A binder at this site on the archaeal 50S ribosomal protein L15e has to satisfy several kinds of chemistry at once. A β-strand offers backbone groups for hydrogen bonding, glutamates need polar partners, and close beside them lie a tryptophan and aliphatic side chains that can be shielded from water. The binder here is a nanobody. All structures and effects on binding are computed, not measured, and reflect how a structure prediction model judges the interface.

The target sequence: MSSSNKSKKVSLSKDKQRKQTMRQFAFEWRREPAIIRVEKPTRIDRAKRLGYKAKQGFVVVRARTRRSGARKKRPSSGRRQKAMGVTKIKYNRSYQQVAEGRVAKKYPNMEVLNSYYLWADGKYFWTEVILIDPNHSSVMNDPHVNWISKT

The starting nanobody: QLQLVESGGGLVQAGGSLRLSCTASGFSNRMGWFRQGPGKEREFVASISWNGGRTYYADSVKGRFTISRDNAKNTLYLQMNSLKSEDTAVYYCAAGDSVAIRRLFEPEKYIYWGKGTRVTVSS

The two are predicted to dock like this:
């Protein structure tokens, strides 16, 4: 009896700890500029799956986007947004794409390799954007990414 | 709400050249050209970054096609040289706010599309 409950409680406790950690990070991220270069990815395993390598030529940027529902305060017939689940999925990808574009404008000498969802609350959506310098020798000599350097 | 209008398509002999234009009603972070031959899926042709500094081409057109962008005129160009019969297709101008280059070949990363301009290459 208690061992089964222990196993479930341990699994939920780890999930709660991850979410609490992200909430603590979000407290700090709300105070940062909307676009800030970070020393390393917050989610290193996710970043690596998306093509990040911890070497020169790769830069990670955290970008904050204000969610559209957070600005409007319009109750309209009980709807919170245009469409519930489908709109939320579209808006999440849309917020991430907006973040990519803003970061690209701020770093015009680099290409956006990829990006990933980091966290969201009621007001903000955070994305980490992976940038790659196509002119860096570390990139030009890497067979996995040197196609980016060929123009 | 970005609107895209292609022009410059037509009938041309193999080996010939054609220049496509796409006028956009506003700014986009990434623009590109796709094409769709009869009975085929839309396929990537070329893409250019917002500042014109990076261009990417499908292998089948590399060396023959040149994409360029004039931001002052809000116009995207595709110069097509050494045309082959397999280049026959409807050519579409596309734009999107996703700039992630690992997925630039995917039509679903482009939000705005023109209606297309037909290019026919005769032998």
């Amino acid at each position: 009896m208690s061992s089964s409950n222990k196993s479930k409680k341990v699994s939920l406790s780890k999930d709660k700890q991850r979410k609490q950690t992200m909430r603590q990070f979000a407290f700090e991220w709300r105070r940062e500029p909307a676009i800030i270069r970070v020393e390393k990815p917050t989610r290193i395993d996710r970043a690596k799956r998306l093509g990040y390598k911890a070497k020169q030529g790769f830069v990670v940027v955290r970008a904050r986007t204000r969610r559209s529902g957070a600005r409007k305060k319009r109750p309209s017939s009980g709807r919170r947004q245009k469409a519930m689940g489908v709109t939320k999925i579209k808006y999440n990808r849309s917020y991430q794409q907006v973040a990519e574009g803003r970061v690209a404008k701020k770093y015009p000498n680099m290409e956006v390799l990829n990006s990933y969802y980091l966290w969201a609350d009621g007001k903000y959506f955070w994305t980490e954007v992976i940038l790659i310098d196509p002119n860096h020798s570390s990139v030009m000599n890497d067979p996995h990414v040197n196609w980016i350097s060929k123009t | 709400q970005l609107q895209l209008v292609e022009s410059g398509g037509g009938l041309v002999q193999a080996g010939g050249s054609l220049r496509l234009s796409c006028t956009a009603s506003g700014f986009s972070n990434r623009m590109g050209w796709f094409r769709q031959g009869p009975g085929k899926e839309r396929e990537f042709v070329a893409s250019i970054s917002w500042n014109g500094g990076r261009t990417y081409y499908a292998d089948s057109v590399k060396g023959r096609f040149t994409i360029s962008r004039d931001n002052a005129k809000n116009t995207l160009y595709l110069q097509m040289n050494s045309l082959k019969s397999e280049d026959t297709a409807v050519y579409y101008c596309a734009a999107g706010d996703s700039v992630a280059i690992r997925r630039l070949f995917e039509p679903e990363k482009y939000i705005y599309w023109g209606k297309g301009t037909r290019v026919t290459v005769s032998s």

Numbering runs sequentially along each chain, with no antibody scheme, and mutations are always in the binder. At the start, binder Ile101 pairs its backbone with target Val112 and rests among target Glu111, Leu113, Trp147 and Ile148. Its neighbours Ser98, Val99 and Arg102 extend the contact across the strand and an adjoining helix. Binder Arg30 forms a salt bridge with target Glu111, while binder Phe27 and Trp50 lie against target Lys105. Each variant is compared with the parent sequence, meaning the best design up to that point.

With Thr55→Asp/Phe105→Ile, predicted affinity falls. In the parent, Thr55 only grazes target Lys150 and Thr151, and Phe105 does the same at target Trp147. The variant cannot be placed reliably on the target, and such light original contacts do not explain the loss.

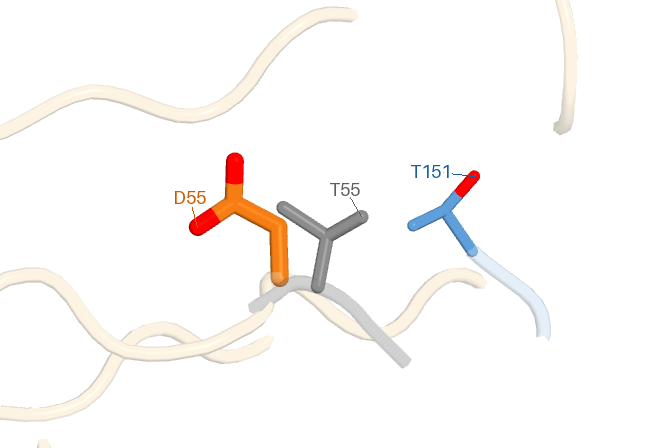
Thr55→Asp beside target Thr151, with the old side chain in gray, the new one in orange and the target in blue. These views use one predicted model apiece and draw its polar contacts as dashes; the text goes by what most predictions agree on, which may be fewer bonds.

Asn51→Asp/Arg54→Lys leaves predicted affinity about where it was. Asp51 gives up the asparagine's hydrogen bond to the backbone of target Pro108. Lys54 loses the arginine's contacts with target Pro134, Asn135 and Thr151, but forms a salt bridge with target Glu111, which also gains a hydrogen bond from binder Tyr56. Gains and losses may cancel, and the parent is kept.

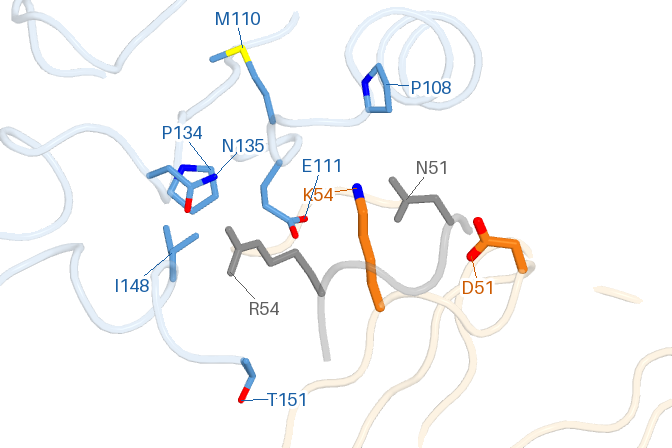
Asn51→Asp/Arg54→Lys with target Pro108, Glu111, Pro134 and Asn135.

The Ser49→Ile/Phe105→Tyr variant comes out behind in the prediction. Both original side chains are peripheral, Ser49 near target Glu111 and Phe105 near target Trp147. A branched hydrocarbon may be a poor neighbour for a carboxylate, but with no dependable model of the complex, the added tyrosine hydroxyl could equally be responsible.

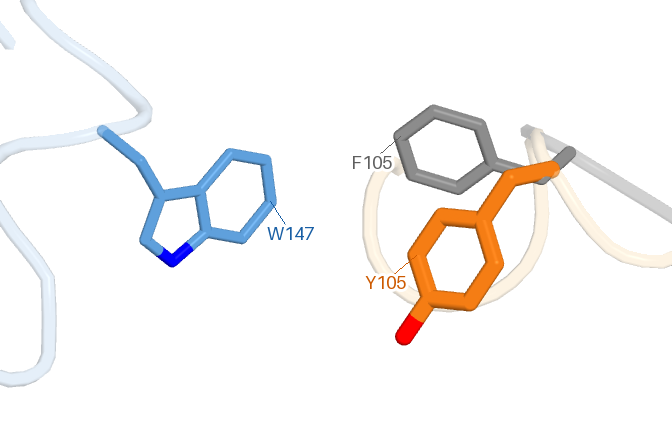
Phe105→Tyr next to target Trp147.

Gly53→Pro/Tyr56→Gly lowers predicted affinity. Gly53 has no lasting contact, whereas Tyr56 lies against target Trp147 and Ile148. Removing the ring plausibly uncovers that hydrophobic patch, and proline could also distort the binder loop. The variant's placement is too uncertain to tell.

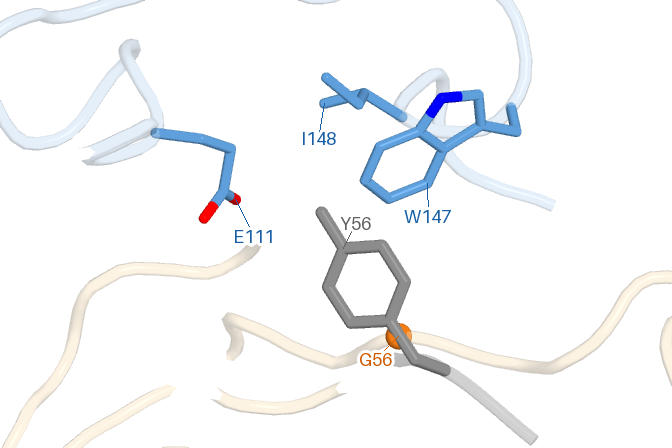
Tyr56→Gly with target Glu111, Trp147 and Ile148.

For Ser98→Thr/Ala100→Asp, the prediction is weaker binding. Ser98 touches target Gln97 and hydrogen-bonds to target Glu100, while Ala100 skims the same glutamate and the strand. No clear binding mode emerges for the variant, though an aspartate so near an acidic side chain could be repelled.

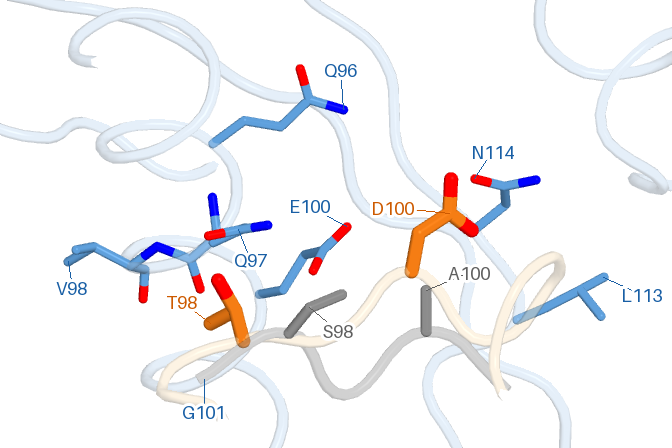
Ser98→Thr/Ala100→Asp, laid onto the parent's pose, with target Gln97, Glu100, Leu113 and Asn114.

On making Tyr56→Asn/Ile101→His, predicted affinity falls sharply. Both original residues cover target Trp147 and Ile148, and Ile101 also supplies the backbone pairing with target Val112. The variant finds no convincing position. Two more polar replacements probably undo the hydrophobic centre of the interface, although their shares cannot be separated.

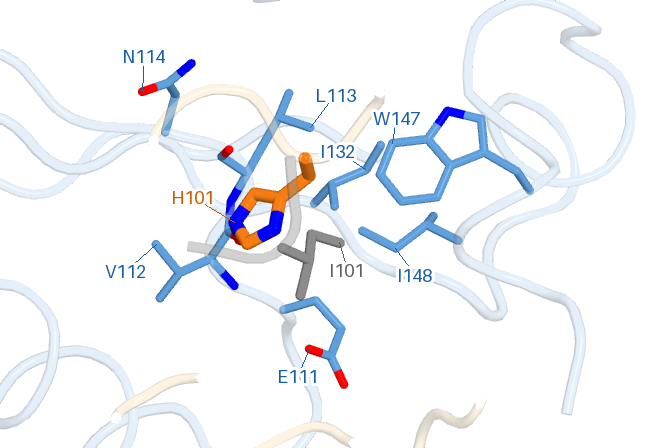
Ile101→His among target Glu111, Val112, Leu113, Trp147 and Ile148.

Val99→Ala/Arg102→Lys comes out roughly level in the prediction. Ala99 still meets target Glu100 and Val112, and its backbone now hydrogen-bonds to that glutamate. Lys102 keeps the contact with target Leu113 and adds target Asn114. Elsewhere, target Glu111 gains polar partners, but binder Ile101 slips off target Leu113 and binder Arg54 loses its bond to target Asn135. The starting design remains the parent sequence.

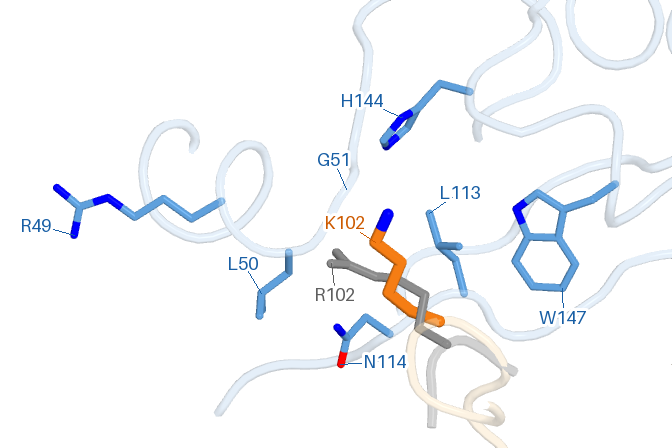
Arg102→Lys with target Leu113, Asn114 and Trp147.

With Val99→Pro/Ile111→Thr, predicted affinity rises. Valine touches target Glu100 and Val112; proline keeps both and adds target Gly101 and Ala104 on the helix. Binder Tyr56 gains a hydrogen bond to target Glu111, while binder Asn51 and Arg54 lose theirs to the target's loops. Binder position 111 makes no consistent contact either way, so a snug, stiffening proline ring is the likelier explanation, though it is not tested alone. Both mutations are carried forward.

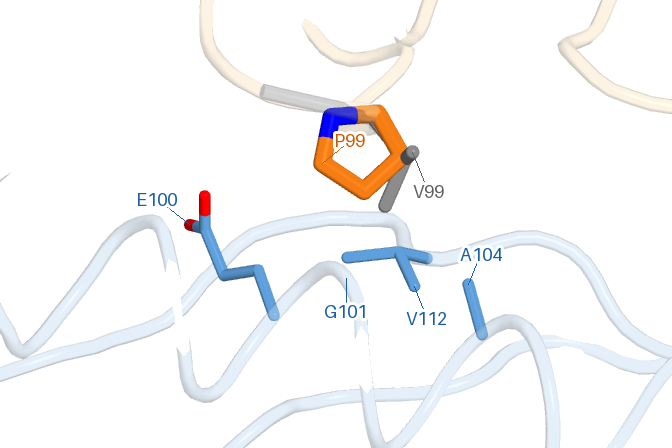
Val99→Pro against target Glu100, Gly101, Ala104 and Val112.

Ser98→Gly/Arg102→Thr comes out behind this new parent in the prediction. Glycine loses the serine's hydrogen bond to target Glu100. Thr102, like the arginine, touches target Leu113 and bonds to its backbone. The missing serine hydroxyl, perhaps with a looser loop, is a reasonable suspect.

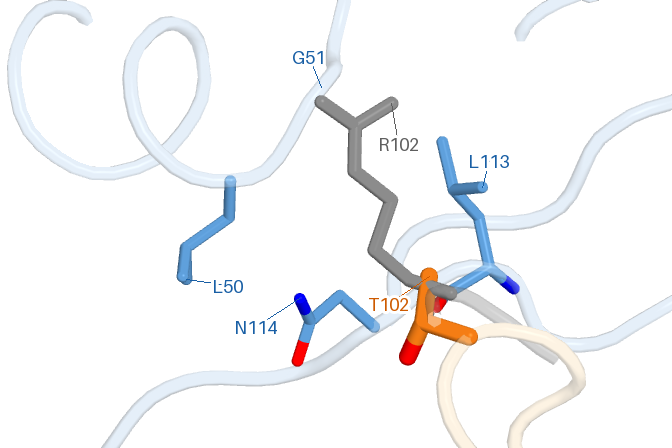
Arg102→Thr near target Leu113 and Asn114.

Ser49→Asn/Gly53→Arg raises predicted affinity by a large margin, and this variant becomes the parent sequence. Neither old residue holds a stable contact. Asn49 now just reaches target Glu111, Arg53 brushes target Pro108 and Asn109, and binder Arg102 settles against target Asn114. These small changes do not account for so large a gain.

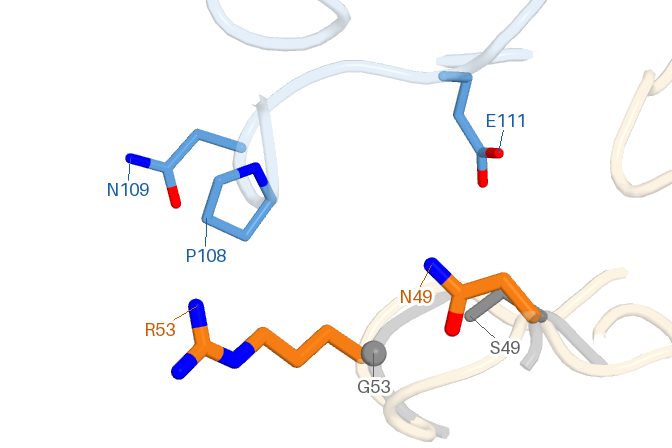
Ser49→Asn/Gly53→Arg with target Pro108, Asn109 and Glu111.

In the Arg102→Gly/Phe105→Leu variant, predicted affinity drops. Gly102 makes a backbone hydrogen bond with target Leu113 but has no side chain to lay on target Asn114. Phe105, which in this parent rests on target Trp147, gives way to a leucine that holds no contact. The backbone bond apparently cannot make up for the lost packing.

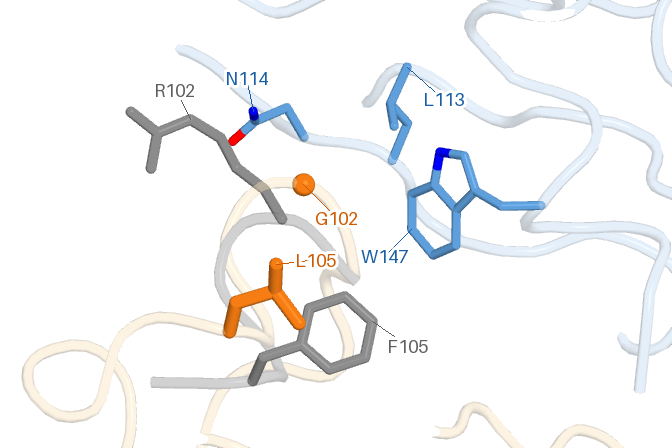
Arg102→Gly/Phe105→Leu with target Leu113, Asn114 and Trp147.

The pair Tyr56→Phe/Arg102→Lys trails the parent in the prediction. Phe56 stays on target Trp147 and trades target Thr151 for Ile148, but without a hydroxyl it cannot hydrogen-bond to target Glu111. At binder position 102, contact shifts from target Asn114 to Leu113. An earlier variant tolerates this lysine, which points toward the hydroxyl, although the background differs.

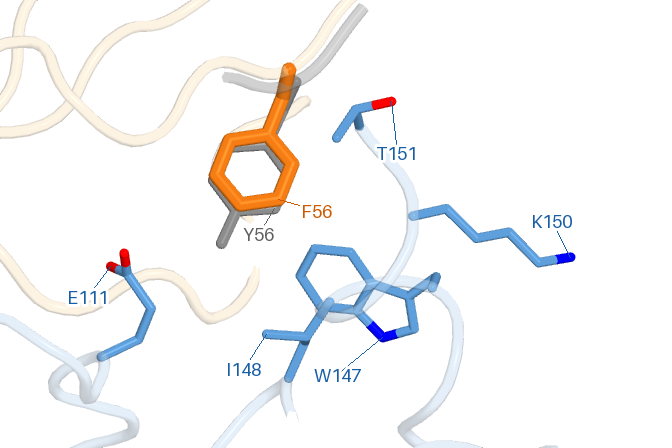
Tyr56→Phe with target Glu111, Trp147, Ile148 and Thr151.

With Arg54→Phe/Leu104→Phe, predicted affinity falls. Phe54 keeps target Glu111 and Pro134 and spreads onto target Asn109 and Met110, but loses the hydrogen bond to target Asn135. Phe104 touches target Trp147 as the leucine does, while binder Tyr56 and Phe105 come off that tryptophan and binder Arg102 leaves target Asn114. New hydrogen bonds from binder Lys62 and Asp97 seem not to compensate for this rearrangement.

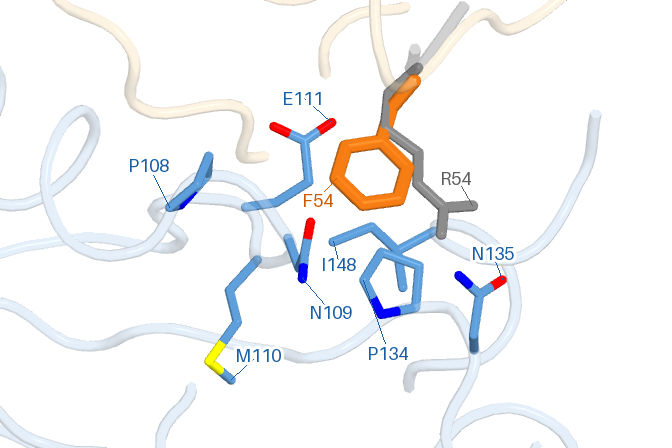
Arg54→Phe with target Asn109, Met110, Glu111, Pro134 and Asn135.

Asn49→Ser/Pro99→Val restores two starting residues and comes out far behind in the prediction. Valine gives up target Gly101 and Ala104, and serine loses the faint touch on target Glu111. That glutamate also loses its salt bridge with binder Arg30 and its hydrogen bond with binder Tyr56. Binder Arg53 and Thr111 are still present, so Asn49, Pro99 or both matter, perhaps by holding the binder in register around the glutamate.

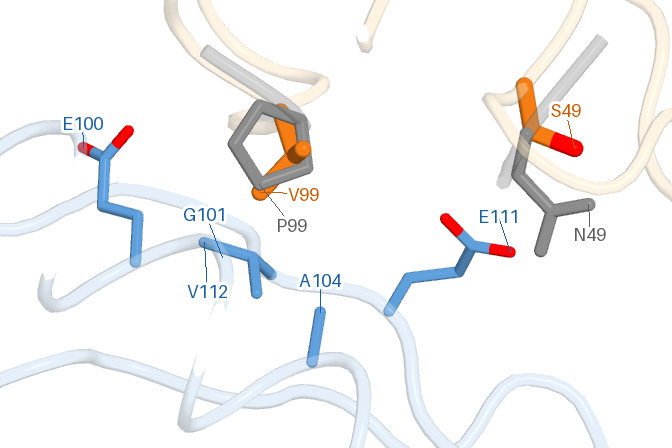
Asn49→Ser/Pro99→Val with target Glu100, Gly101, Ala104, Glu111 and Val112.

Arg102→Lys/Phe105→Ser lowers predicted affinity. Lysine again exchanges target Asn114 for Leu113, and the small serine loses the phenylalanine's contact with target Trp147. This fits a preference for a phenyl ring beside the tryptophan, though the lysine may contribute.

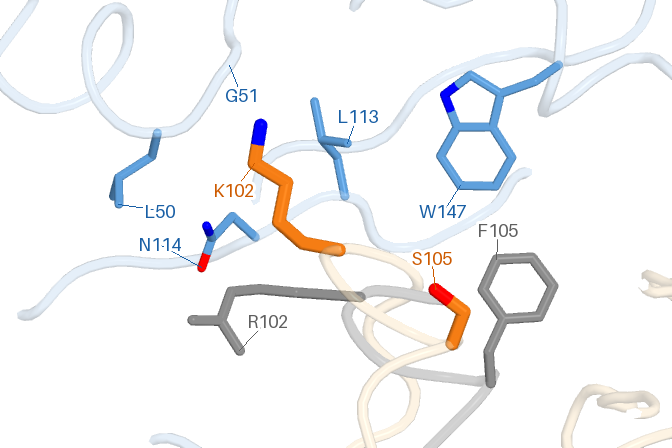
Arg102→Lys/Phe105→Ser near target Leu113, Asn114 and Trp147.

Thr55→Ala/Arg102→Phe comes out ahead in the prediction, and both mutations enter the parent sequence. Binder position 55 only skims target Thr151 before and after. Phe102 keeps the arginine's contact with target Asn114 and adds a backbone-to-backbone hydrogen bond with target Leu113. Having packing and strand pairing together may be the advantage, but an effect of the alanine cannot be excluded.

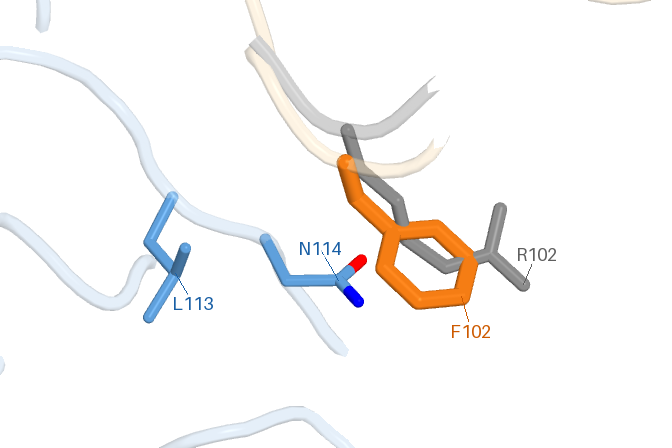
Arg102→Phe beside target Leu113 and Asn114.

For Arg54→Phe/Leu104→Ala, predicted affinity falls. In this parent, Arg54 forms a salt bridge with target Glu111 and hydrogen-bonds to target Thr151 and the backbone of target Ile148. Phenylalanine again spreads onto target Asn109 and Met110 but can make none of those bonds. Ala104 loses a marginal contact with target Trp147. Binder Asn51 and Arg53 gain bonds to the backbone of target Pro108, yet binder Ala100, Ile101 and Phe102 each lose a strand contact, suggesting an unfavorable shift toward the target loop.

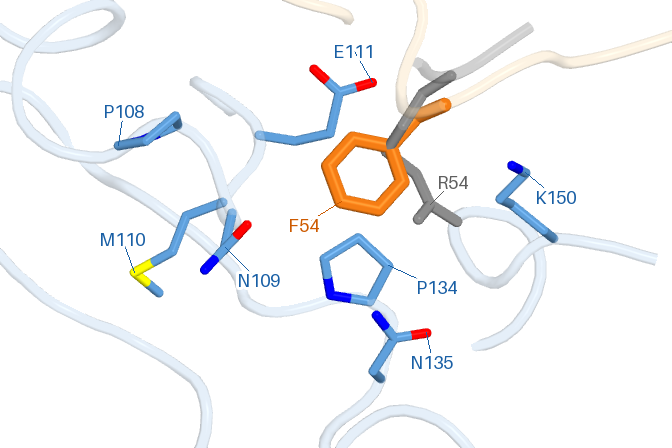
Arg54→Phe with target Pro108, Asn109, Met110, Glu111 and Pro134.

The best design overall carries Ser49→Asn/Gly53→Arg/Thr55→Ala/Val99→Pro/Arg102→Phe/Ile111→Thr. It comes out far ahead of the start in the prediction, with a confidently modelled interface.

Its sequence: QLQLVESGGGLVQAGGSLRLSCTASGFSNRMGWFRQGPGKEREFVASINWNGRRAYYADSVKGRFTISRDNAKNTLYLQMNSLKSEDTAVYYCAAGDSPAIFRLFEPEKYTYWGKGTRVTVSS

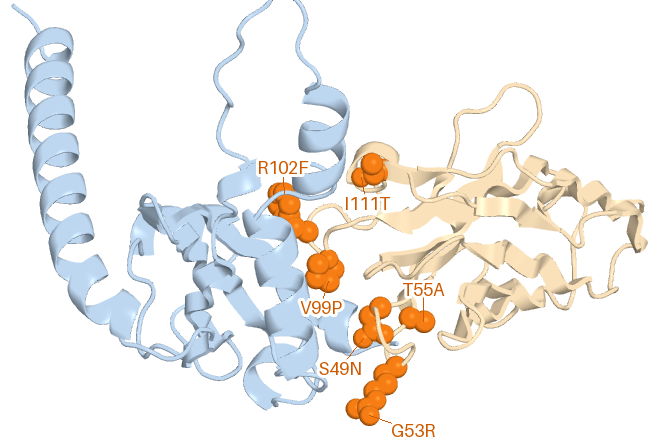
The whole final complex, with the target in pale blue, the binder in pale orange and the side chains that differ from the start as orange spheres.

The predictions favor a binder that pairs with the target strand and covers the hydrophobic patch beside it. Binder Ile101 and Phe102 bond through their backbones to target Val112 and Leu113, with the aliphatic side chain against target Trp147 and Ile148 and the aromatic one on target Asn114. Binder Phe105 adds a ring beside the tryptophan. Toward the helix, small or compact residues suit: binder Ser98 for its hydrogen bond to target Glu100, Pro99 for its fit between helix and strand, and Ala100 against the strand. Binder Phe27 and Trp50 flank target Lys105, though neither is varied.

They also favor surrounding target Glu111 with positive charges and hydrogen-bond donors, supplied by binder Arg30, Arg54 and Tyr56. The tyrosine serves both needs, with its hydroxyl on the glutamate and its ring on the hydrophobic patch. Binder Asn49 and Arg53 are favored as a pair despite their light contacts.

Because every variant changes two residues, advice on single positions remains an inference. With that caution, the predictions argue against polar replacements for binder Ile101, losing the ring or hydroxyl of Tyr56, replacing Ser98 or Phe105, placing an acid at position 100, and trading the polar bonds of Arg54 for broader hydrophobic contact.